Substitutions in an antibody Fv against a ribosomal subunit interface protein

The target is a ribosomal subunit interface protein from Echinimonadaceae: MNIEITCKTMPVTPSIREHISYAFSKLERLDVQLINPRVVIEKDGNDIMVEARILTPGNEIFAKANHENFQTATNRLVDKLKQQVIRHRGKQTTARTQAA

The starting Fv, numbered sequentially along each chain, is: VH: EVKLEESGGGLVQPGGSMKLSCAASGFSISDFDMDWVRQSPEKGLEWVAEITIINNRIAIHYAESVKGRFTVSRDDSKSSVYLQMNSLRAEDTGIYYCSGFNLFYWGQGTLVTVSA VL: QVVLTQSPGIMSASPGEKVTITCSASSSSPNMYWFQQKPGTSPKLWIYSTSYHLSGVPARFRGSGSGTSYSLTISRMEAEDAATYYCQQDSLSSKTFGGGTKLEIK

Here is the predicted structure of the unmutated complex.
């Protein structure tokens, strides 16, 4: 998944890019096309804010998360994106994302 | 700086019980998915269970082979995840790993031997 | 429930030889993960999202595939590549590993 990542206050390090790329790979198992993912990182007081905007067929998903720890903020962000994908599939046909 | 350390393994008889612990440092376990994975020479790596958070709610999933016998729990104040194993069988023998962040971080493992 | 079948179970390769390890899924999978494990150590995530390297993974490794057919290729075998490799797939409520491929140096 190709992800556009920007940070207003510093360069995006290879470590930051790897962590975000890996975290977003969890969305791939939802069997949904993710188009032009964009992530913005910035300082928000003592926290790190991460936000993402992603296009899906017929929809756009957007989420924000904050935490003092970058990895935690990113994981919360991905969780929120995951729930938006599940909710939209729920409006159409829901049971398949919950089947195991 | 993330560290995971499993403990509580040992020798146990079939039908017995054992509780494994995984101590985590370098991150908040309340915000990460945590997994138990076991390994034996016969089966290689085998996923056992997951505890995660979705929309501030805990979600827990188990492999079919352990459903009803194993229970995952966590204690945020101790930064620890637990695996309670009941009704143990010989095929449960193996090294049990604690893993985090969708199998990115791994502990060193703790050996569980189920033998008469 | 997805079953992952790796082939071969064990193989040997000489230095410089091209190595290919395959992973077949019982049903279509959107991606594949690969782990490397050396004796006495924990598994390491090696490849994610089918083809993306973790930091420290040599460029000679290449993951590829789609649907039910995935592979891990080493373009030129090195002694340090001797290890067991596992493929791994996620679903929403479970995870599955392949049986592993033990790769030895000749």
């Amino acid at each position: 998944m190709n992800i556009e990542i920007t940070c207003k206050t510093m360069p995006v390090t290879p470590s930051i890019r790897e962590h975000i790329s890996y975290a977003f790979s969890k969305l791939e198992r939802l069997d949904v096309q993710l188009i032009n993912p964009r992530v913005v990182i910035e300082k928000d007081g003592n926290d790190i804010m991460v936000e993402a905007r992603i296009l899906t067929p017929g929809n756009e998903i957007f989420a924000k998360a904050n935490h003092e720890n970058f990895q935690t903020a990113t994981n919360r962000l991905v969780d929120k994106l995951k729930q938006q994908v599940i909710r939209h599939r729920g409006k159409q046909t829901t049971a398949r994302t919950q089947a195991a | 700086e993330v560290k995971l350390e499993e403990s509580g393994g040992g020798l146990v008889q079939p039908g017995g019980s054992m509780k494994l612990s995984c101590a985590a440092s370098g991150f908040s376990i309340s915000d990460f998915d945590m997994d138990w994975v076991r390994q034996s020479p016969e089966k290689g790596l085998e996923w056992v269970a997951e505890i995660t958070i979705i929309n501030n709610r805990i979600a827990i999933h188990y492999a079919e082979s352990v459903k009803g016998r194993f229970t995952v729990s966590r204690d945020d104040s101790k930064s620890s995840v637990y695996l309670q194993m009941n009704s143990l069988r010989a095929e449960d023998t193996g090294i049990y790993y604690c893993s985090g962040f969708n199998l990115f971080y791994w502990g060193q493992g703790t050996l569980v031997t189920v033998s008469a | 429930q997805v079953v992952l079948t790796q082939s071969p179970g064990i193989m040997s390769a000489s230095p410089g030889e091209k190595v290919t390890i395959t992973c077949s899924a019982s049903s279509s999978s959107p991606n594949m993960y690969w782990f490397q494990q050396k004796p006495g150590t924990s598994p390491k995530l090696w490849i994610y999202s089918t083809s993306y390297h973790l930091s420290g993974v040599p460029a000679r490794f290449r993951g590829s595939g789609s649907g039910t057919s995935y592979s891990l290729t080493i373009s030129r075998m090195e002694a340090e590549d001797a290890a067991t490799y596992y493929c791994q797939q996620d679903s929403l409520s479970s995870k599955t590993f392949g049986g592993g491929t033990k790769l030895e140096i000749k």

All structures and binding outcomes here are computational predictions, and none comes from an assay.

Is VH p.Phe32Leu/p.Tyr105Arg, together with VL p.Pro30Ala, a gain, a loss, or a wash?

Prediction: A large loss. In the starting design, VH Phe32 rests against target Gln71 and Thr72, VH Tyr105 grazes target Gln71, and VL Pro30 lies against target Glu28. The variant cannot be placed reliably on the target, and no single substitution can be blamed. The starting Fv remains the working design.

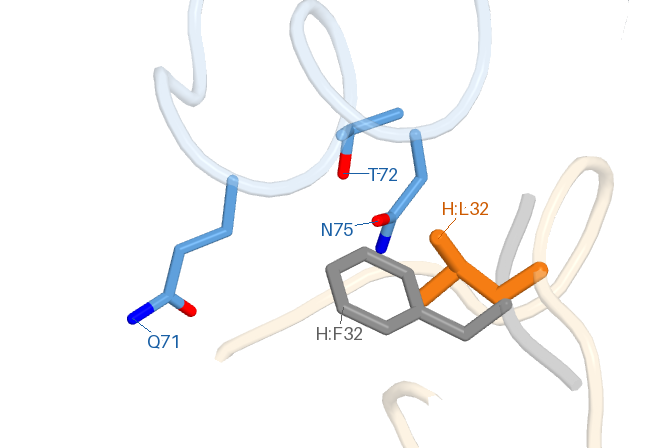
VH p.Phe32Leu is shown with the old side chain gray, the new one orange, and target Gln71, Thr72 and Asn75 blue. In every panel, a dashed line is a polar contact in that particular model; a bond that most other predictions lack is treated as absent in the text.

What consequence does VH p.Phe32Gln have for binding?

Prediction: Binding becomes much stronger. This CDR-H1 glutamine still lies against target Gln71 and adds hydrogen bonds to target Thr72 and Asn75. An amide probably suits this polar stretch of helix better than a ring without hydrogen-bonding groups. Backbone hydrogen bonds also appear between VH Ser28 and target Thr72 and between VH Asn56 and target Asp79, although VH Asp33 loses its salt bridge to target Lys26. The substitution enters the working design.

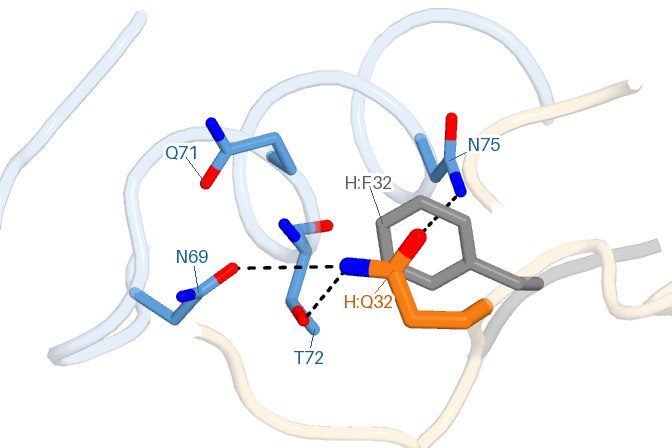
VH p.Phe32Gln is shown with target Asn69, Gln71, Thr72 and Asn75.

Does VH p.Asp33Ala hurt binding?

Prediction: No, binding is essentially unchanged. With its salt bridge already gone, this CDR-H1 aspartate only brushes target Asn75, and alanine does the same. The carboxylate seems to contribute little in this setting. The working design keeps aspartate.

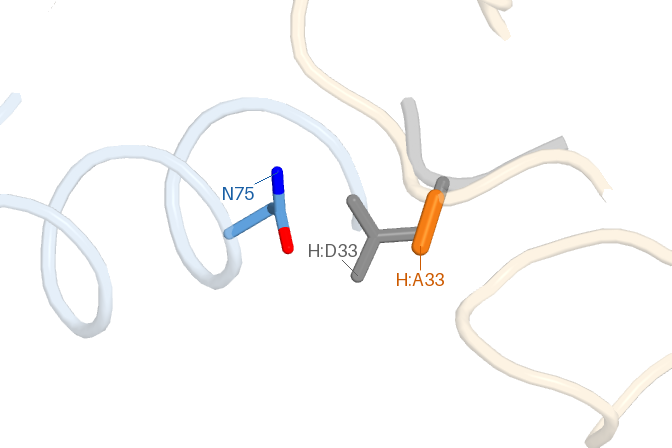
VH p.Asp33Ala is shown with target Asn75.

What about VL p.Leu54Phe: gain, loss, or wash?

Prediction: A large loss. The CDR-L2 leucine sits against target Glu18, whereas the phenylalanine variant yields no trustworthy complex. A larger, rigid ring may not fit there, but there are no new contacts from which to confirm that. Leucine stays.

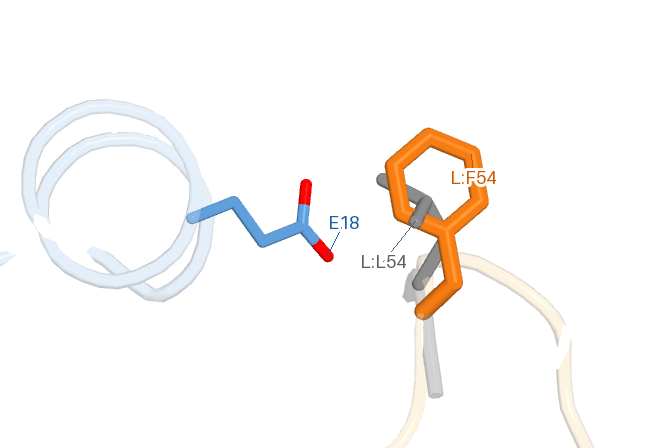
VL p.Leu54Phe is shown with target Glu18.

How does VH p.Ile54Glu affect binding?

Prediction: Binding becomes stronger. Old and new residues alike only skim target Asp79 from CDR-H2, so direct contacts do not explain the gain. Elsewhere, VH Asp33 recovers its salt bridge to target Lys26, while VH Phe101 loses contact with target Thr74 and Asn75, and VL Tyr33 with target Lys26. The effect may be indirect. Glutamate joins the working design.

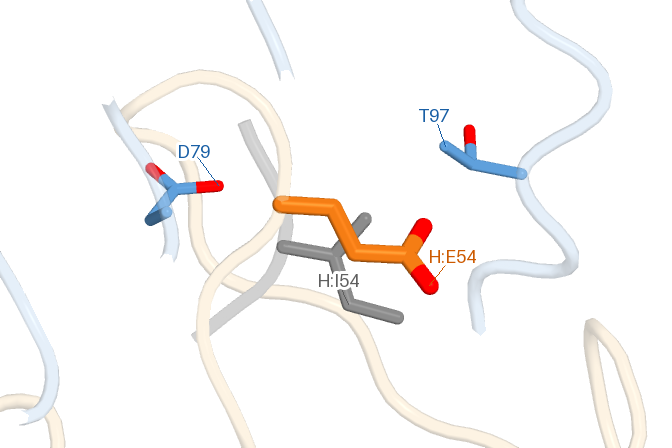
VH p.Ile54Glu is shown with target Asp79 and Thr97.

Does VL p.Tyr52Phe weaken binding?

Prediction: No, binding stays about the same. Removing the hydroxyl from this CDR-L2 residue removes a hydrogen bond to the backbone of target Met1, but the ring still leans on that methionine. The bond, at the very end of the target chain, appears to be worth little. Tyrosine is retained.

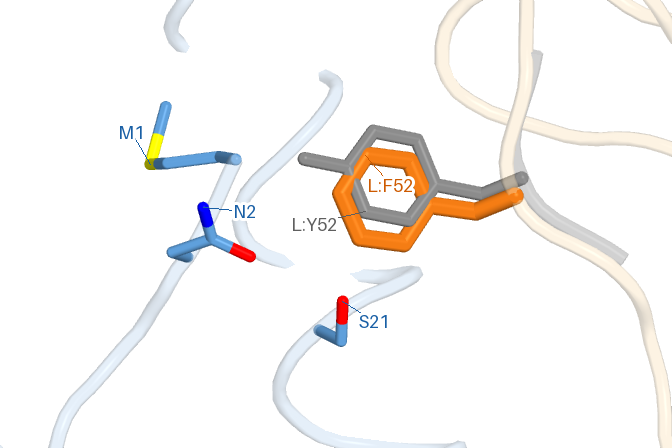
VL p.Tyr52Phe is shown with target Met1, Asn2 and Ser21.

A quick check on VL p.Pro30Asn: gain, loss, or wash?

Prediction: A wash. The CDR-L1 proline lies against target Glu28 and Arg29. Asparagine instead forms hydrogen bonds to the backbone of target Glu28 and to target Asp31. These may simply offset the lost packing, since polar groups must give up water to pair with each other. The working design is unchanged.

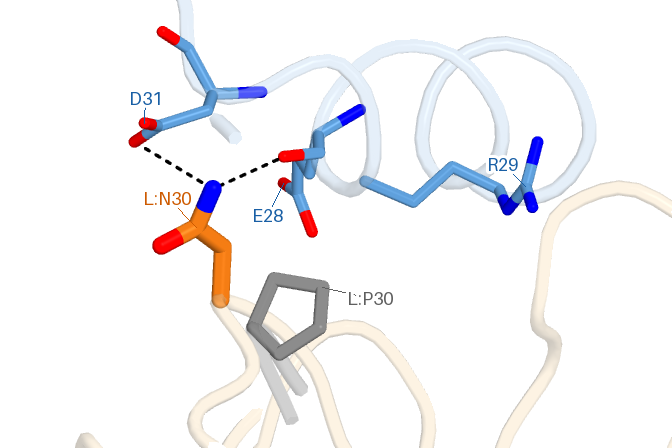
VL p.Pro30Asn is shown with target Glu28, Arg29 and Asp31.

What does VH p.Phe101Met do to binding?

Prediction: Very little. The CDR-H3 phenylalanine nestles against target His19, Tyr22 and Gln71, and methionine keeps the histidine and glutamine contacts. VL gains some contacts, including a hydrogen bond from its Tyr52 to the backbone of target Asn2, while VH loses some, including the bond from its Gln32 to target Thr72. A flexible hydrophobic side chain seems an adequate stand-in, but phenylalanine stays.

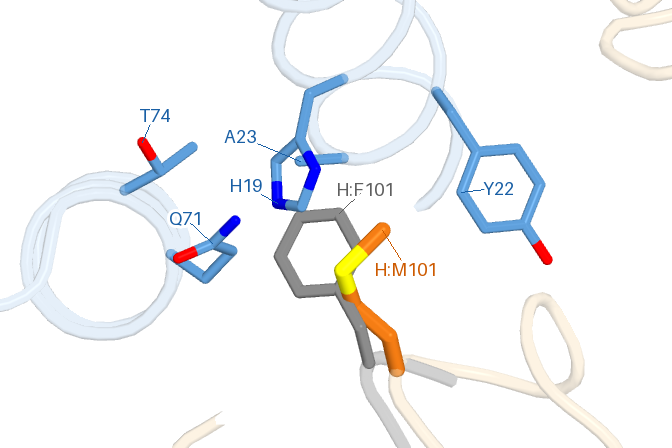
VH p.Phe101Met is shown with target His19, Tyr22, Ala23, Gln71 and Thr74.

Does VH p.Ser30Gln/p.Ile53Gly, together with VL p.Tyr33Ser, hurt binding?

Prediction: Yes, severely. VH Gln30 keeps the backbone hydrogen bond to target Thr72 and adds a bond to target His67. However, VH Gly53 gives up the packing on target Asp79, and nearby VH Asn55 and Asn56 lose their backbone bonds to that residue. VL Ser33 loses the tyrosine's contact with target Tyr22 and its hydrogen bond to target Ser25. The shortened side chains are plausible causes, though neither is tested alone. Nothing is carried forward.

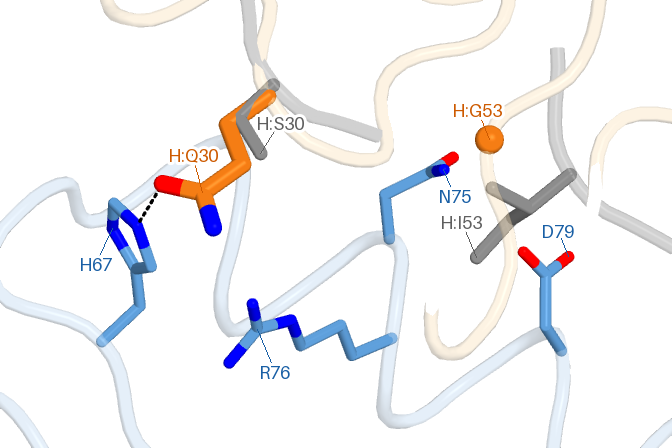
VH p.Ser30Gln/p.Ile53Gly is shown with target His67, Asn75, Arg76 and Asp79.

Is VL p.Tyr48Leu a gain, a loss, or a wash?

Prediction: A large loss. Although it belongs to the framework, this tyrosine presses against target Ser21 and Tyr22 and hydrogen-bonds to the serine. With leucine, no dependable binding arrangement emerges. The ring, the hydroxyl or both probably matter, and the working design keeps them.

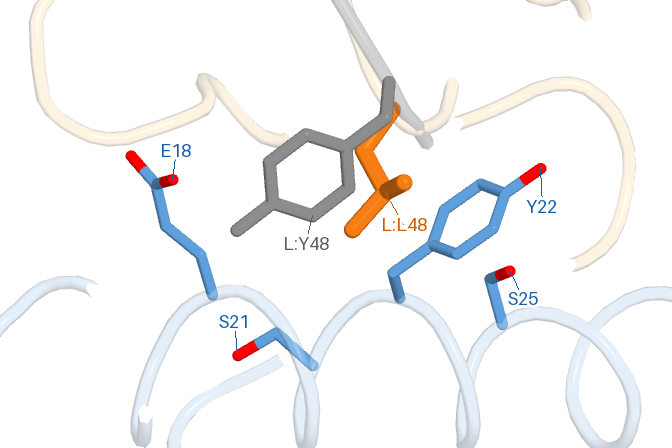
VL p.Tyr48Leu is shown with target Glu18, Ser21, Tyr22 and Ser25.

What consequence does VH p.Phe27Tyr/p.Ile53Val/p.Phe101Arg have for binding?

Prediction: Binding becomes much weaker. In the working design, VH Phe27 meets target Gln71, VH Ile53 meets target Asp79, and VH Phe101 meets target His19, Tyr22 and Gln71. The variant's position on the target is uncertain. Burying a charge where phenylalanine and methionine both serve could be costly, but the other substitutions may contribute. All are set aside.

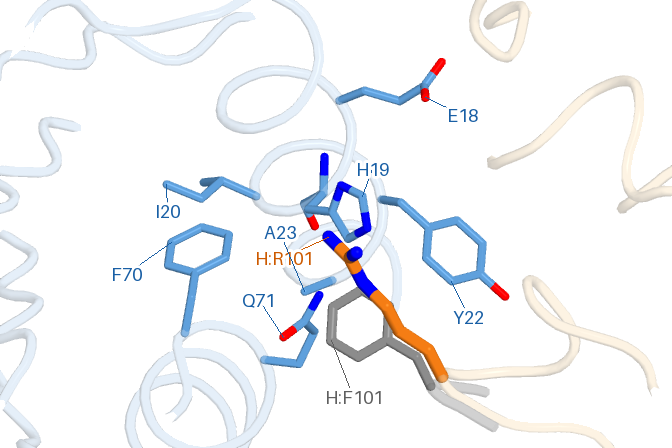
VH p.Phe101Arg, laid onto the earlier design's pose, is shown with target residues including His19, Tyr22, Phe70 and Gln71.

Does VL p.Ser49Arg impair binding?

Prediction: Yes, it hurts binding. The CDR-L2 serine hydrogen-bonds to target Glu28. Arginine makes a salt bridge there and reaches target Met1 and Ser25. Meanwhile, VL Asn31 loses its bond to the backbone of target Ser25, VL Tyr52 its packing on target Met1, and VH Asp33 its salt bridge to target Lys26. The long side chain seems to disturb more than its charge repays, so serine stays.

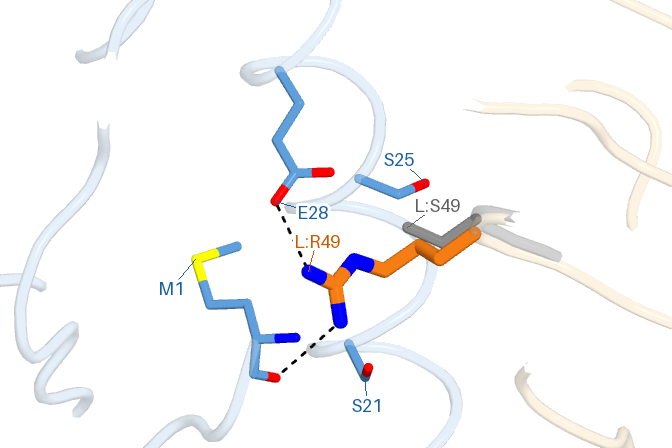
VL p.Ser49Arg is shown with target Met1, Ser21, Ser25 and Glu28.

What about VH p.Asp33Ser/p.Thr52Asp/p.Asn102Ser: gain, loss, or wash?

Prediction: A gain. In CDR-H2, VH Asp52 hydrogen-bonds to target Asn75, where threonine has no lasting contact. VH Ser33 gives up the salt bridge to target Lys26 and only grazes target Asn75. In CDR-H3, VH Ser102 keeps the backbone bond to target Tyr22 but sheds the packing on target Tyr22 and Lys26. That lysine now pairs with VL Asp90 and rests on VL Tyr33, and VH Phe101 regains target Thr74. The smaller side chains may free the lysine to engage VL, though no substitution can be credited alone. All enter the working design.

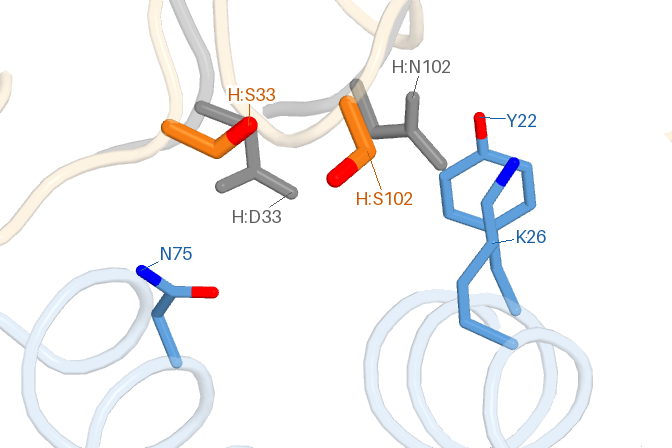
VH p.Asp33Ser/p.Asn102Ser is shown with target Tyr22, Lys26 and Asn75.

What follows for binding from VH p.Asp31Tyr/p.Tyr105His, together with VL p.Ser91Trp?

Prediction: Binding becomes much weaker. VH Tyr31 keeps the backbone bond to target Asn75 and still lies along target Arg76, but cannot form the aspartate's salt bridge. VH His105 keeps a hydrogen bond to target Gln71 while losing the tyrosine's bond and packing with target His19. In CDR-L3, VL Trp91 makes fuller contact with target Arg29. Among other shifts, the bond to target Asn75 passes from VH Asp52 to VH Gln32. The lost interactions probably outweigh the new ones, although the effects cannot be separated. The working design stands.

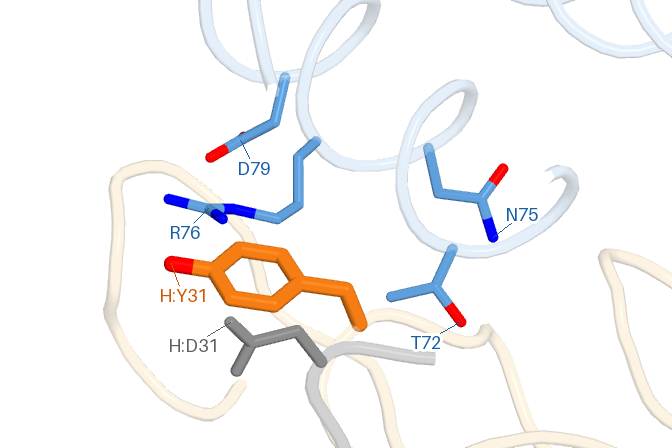
VH p.Asp31Tyr is shown with target Thr72, Asn75, Arg76 and Asp79.

Does VH p.Asn55Ser hurt binding?

Prediction: No, binding is essentially unchanged. Serine preserves this CDR-H2 position's backbone bond to target Asp79 and its contact with target Gln83. It adds a hydrogen bond to that glutamine, which apparently brings little. The substitution is not kept.

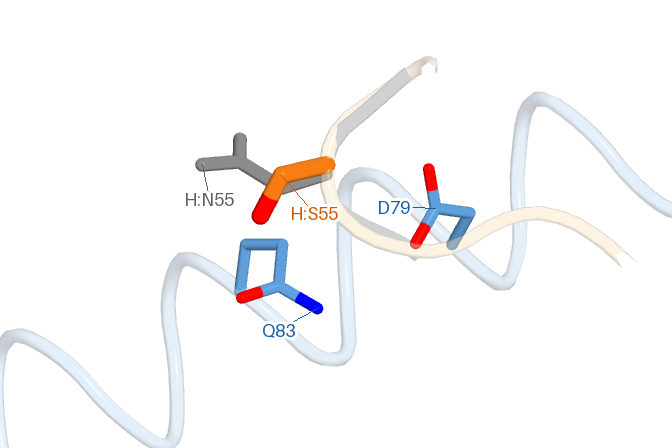
VH p.Asn55Ser is shown with target Asp79 and Gln83.

The best design overall carries VH p.Phe32Gln/p.Asp33Ser/p.Thr52Asp/p.Ile54Glu/p.Asn102Ser and an unchanged VL. Its interface is modelled with confidence, and it is predicted to bind far better than the starting Fv: VH: EVKLEESGGGLVQPGGSMKLSCAASGFSISDQSMDWVRQSPEKGLEWVAEIDIENNRIAIHYAESVKGRFTVSRDDSKSSVYLQMNSLRAEDTGIYYCSGFSLFYWGQGTLVTVSA VL: QVVLTQSPGIMSASPGEKVTITCSASSSSPNMYWFQQKPGTSPKLWIYSTSYHLSGVPARFRGSGSGTSYSLTISRMEAEDAATYYCQQDSLSSKTFGGGTKLEIK

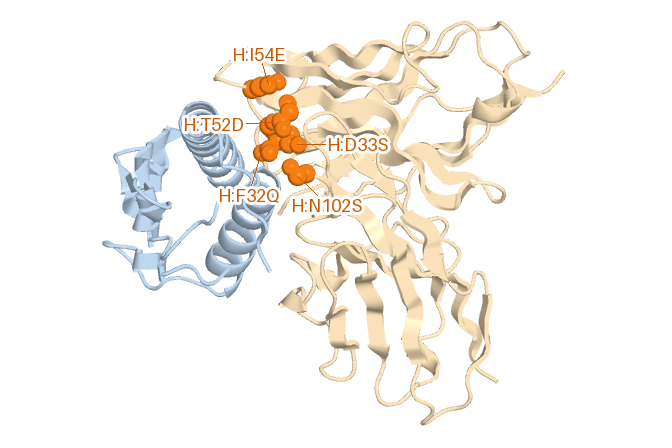
The whole final complex is shown with the target pale blue, the binder pale orange, and side chains that differ from the start as orange spheres.

What, then, does this target want from a binder? Along the target helix from Gln71 to Gln83, the predictions favor well-placed polar partners, most clearly glutamine at VH 32. They also favor glutamate at VH 54, for reasons the contacts leave open, and VH Asp52 in combination with serines at VH 33 and 102. Grouped substitutions suggest keeping VH Asp31 opposite target Arg76 and VH Ile53 against target Asp79.

Along the target helix from Glu18 to Arg29, the predictions favor close fit: tyrosine at VL 48, leucine at VL 54, a small serine at VL 49, and hydrophobic phenylalanine or methionine at VH 101. VL Tyr33 and VH Tyr105 also look worth keeping, though neither is changed alone.

The predictions argue against extra bulk at VL 49 or 54 and, less certainly, against a charge at VH 101. An added hydrogen bond or salt bridge does not by itself improve predicted binding, so each should be weighed against the contacts it displaces.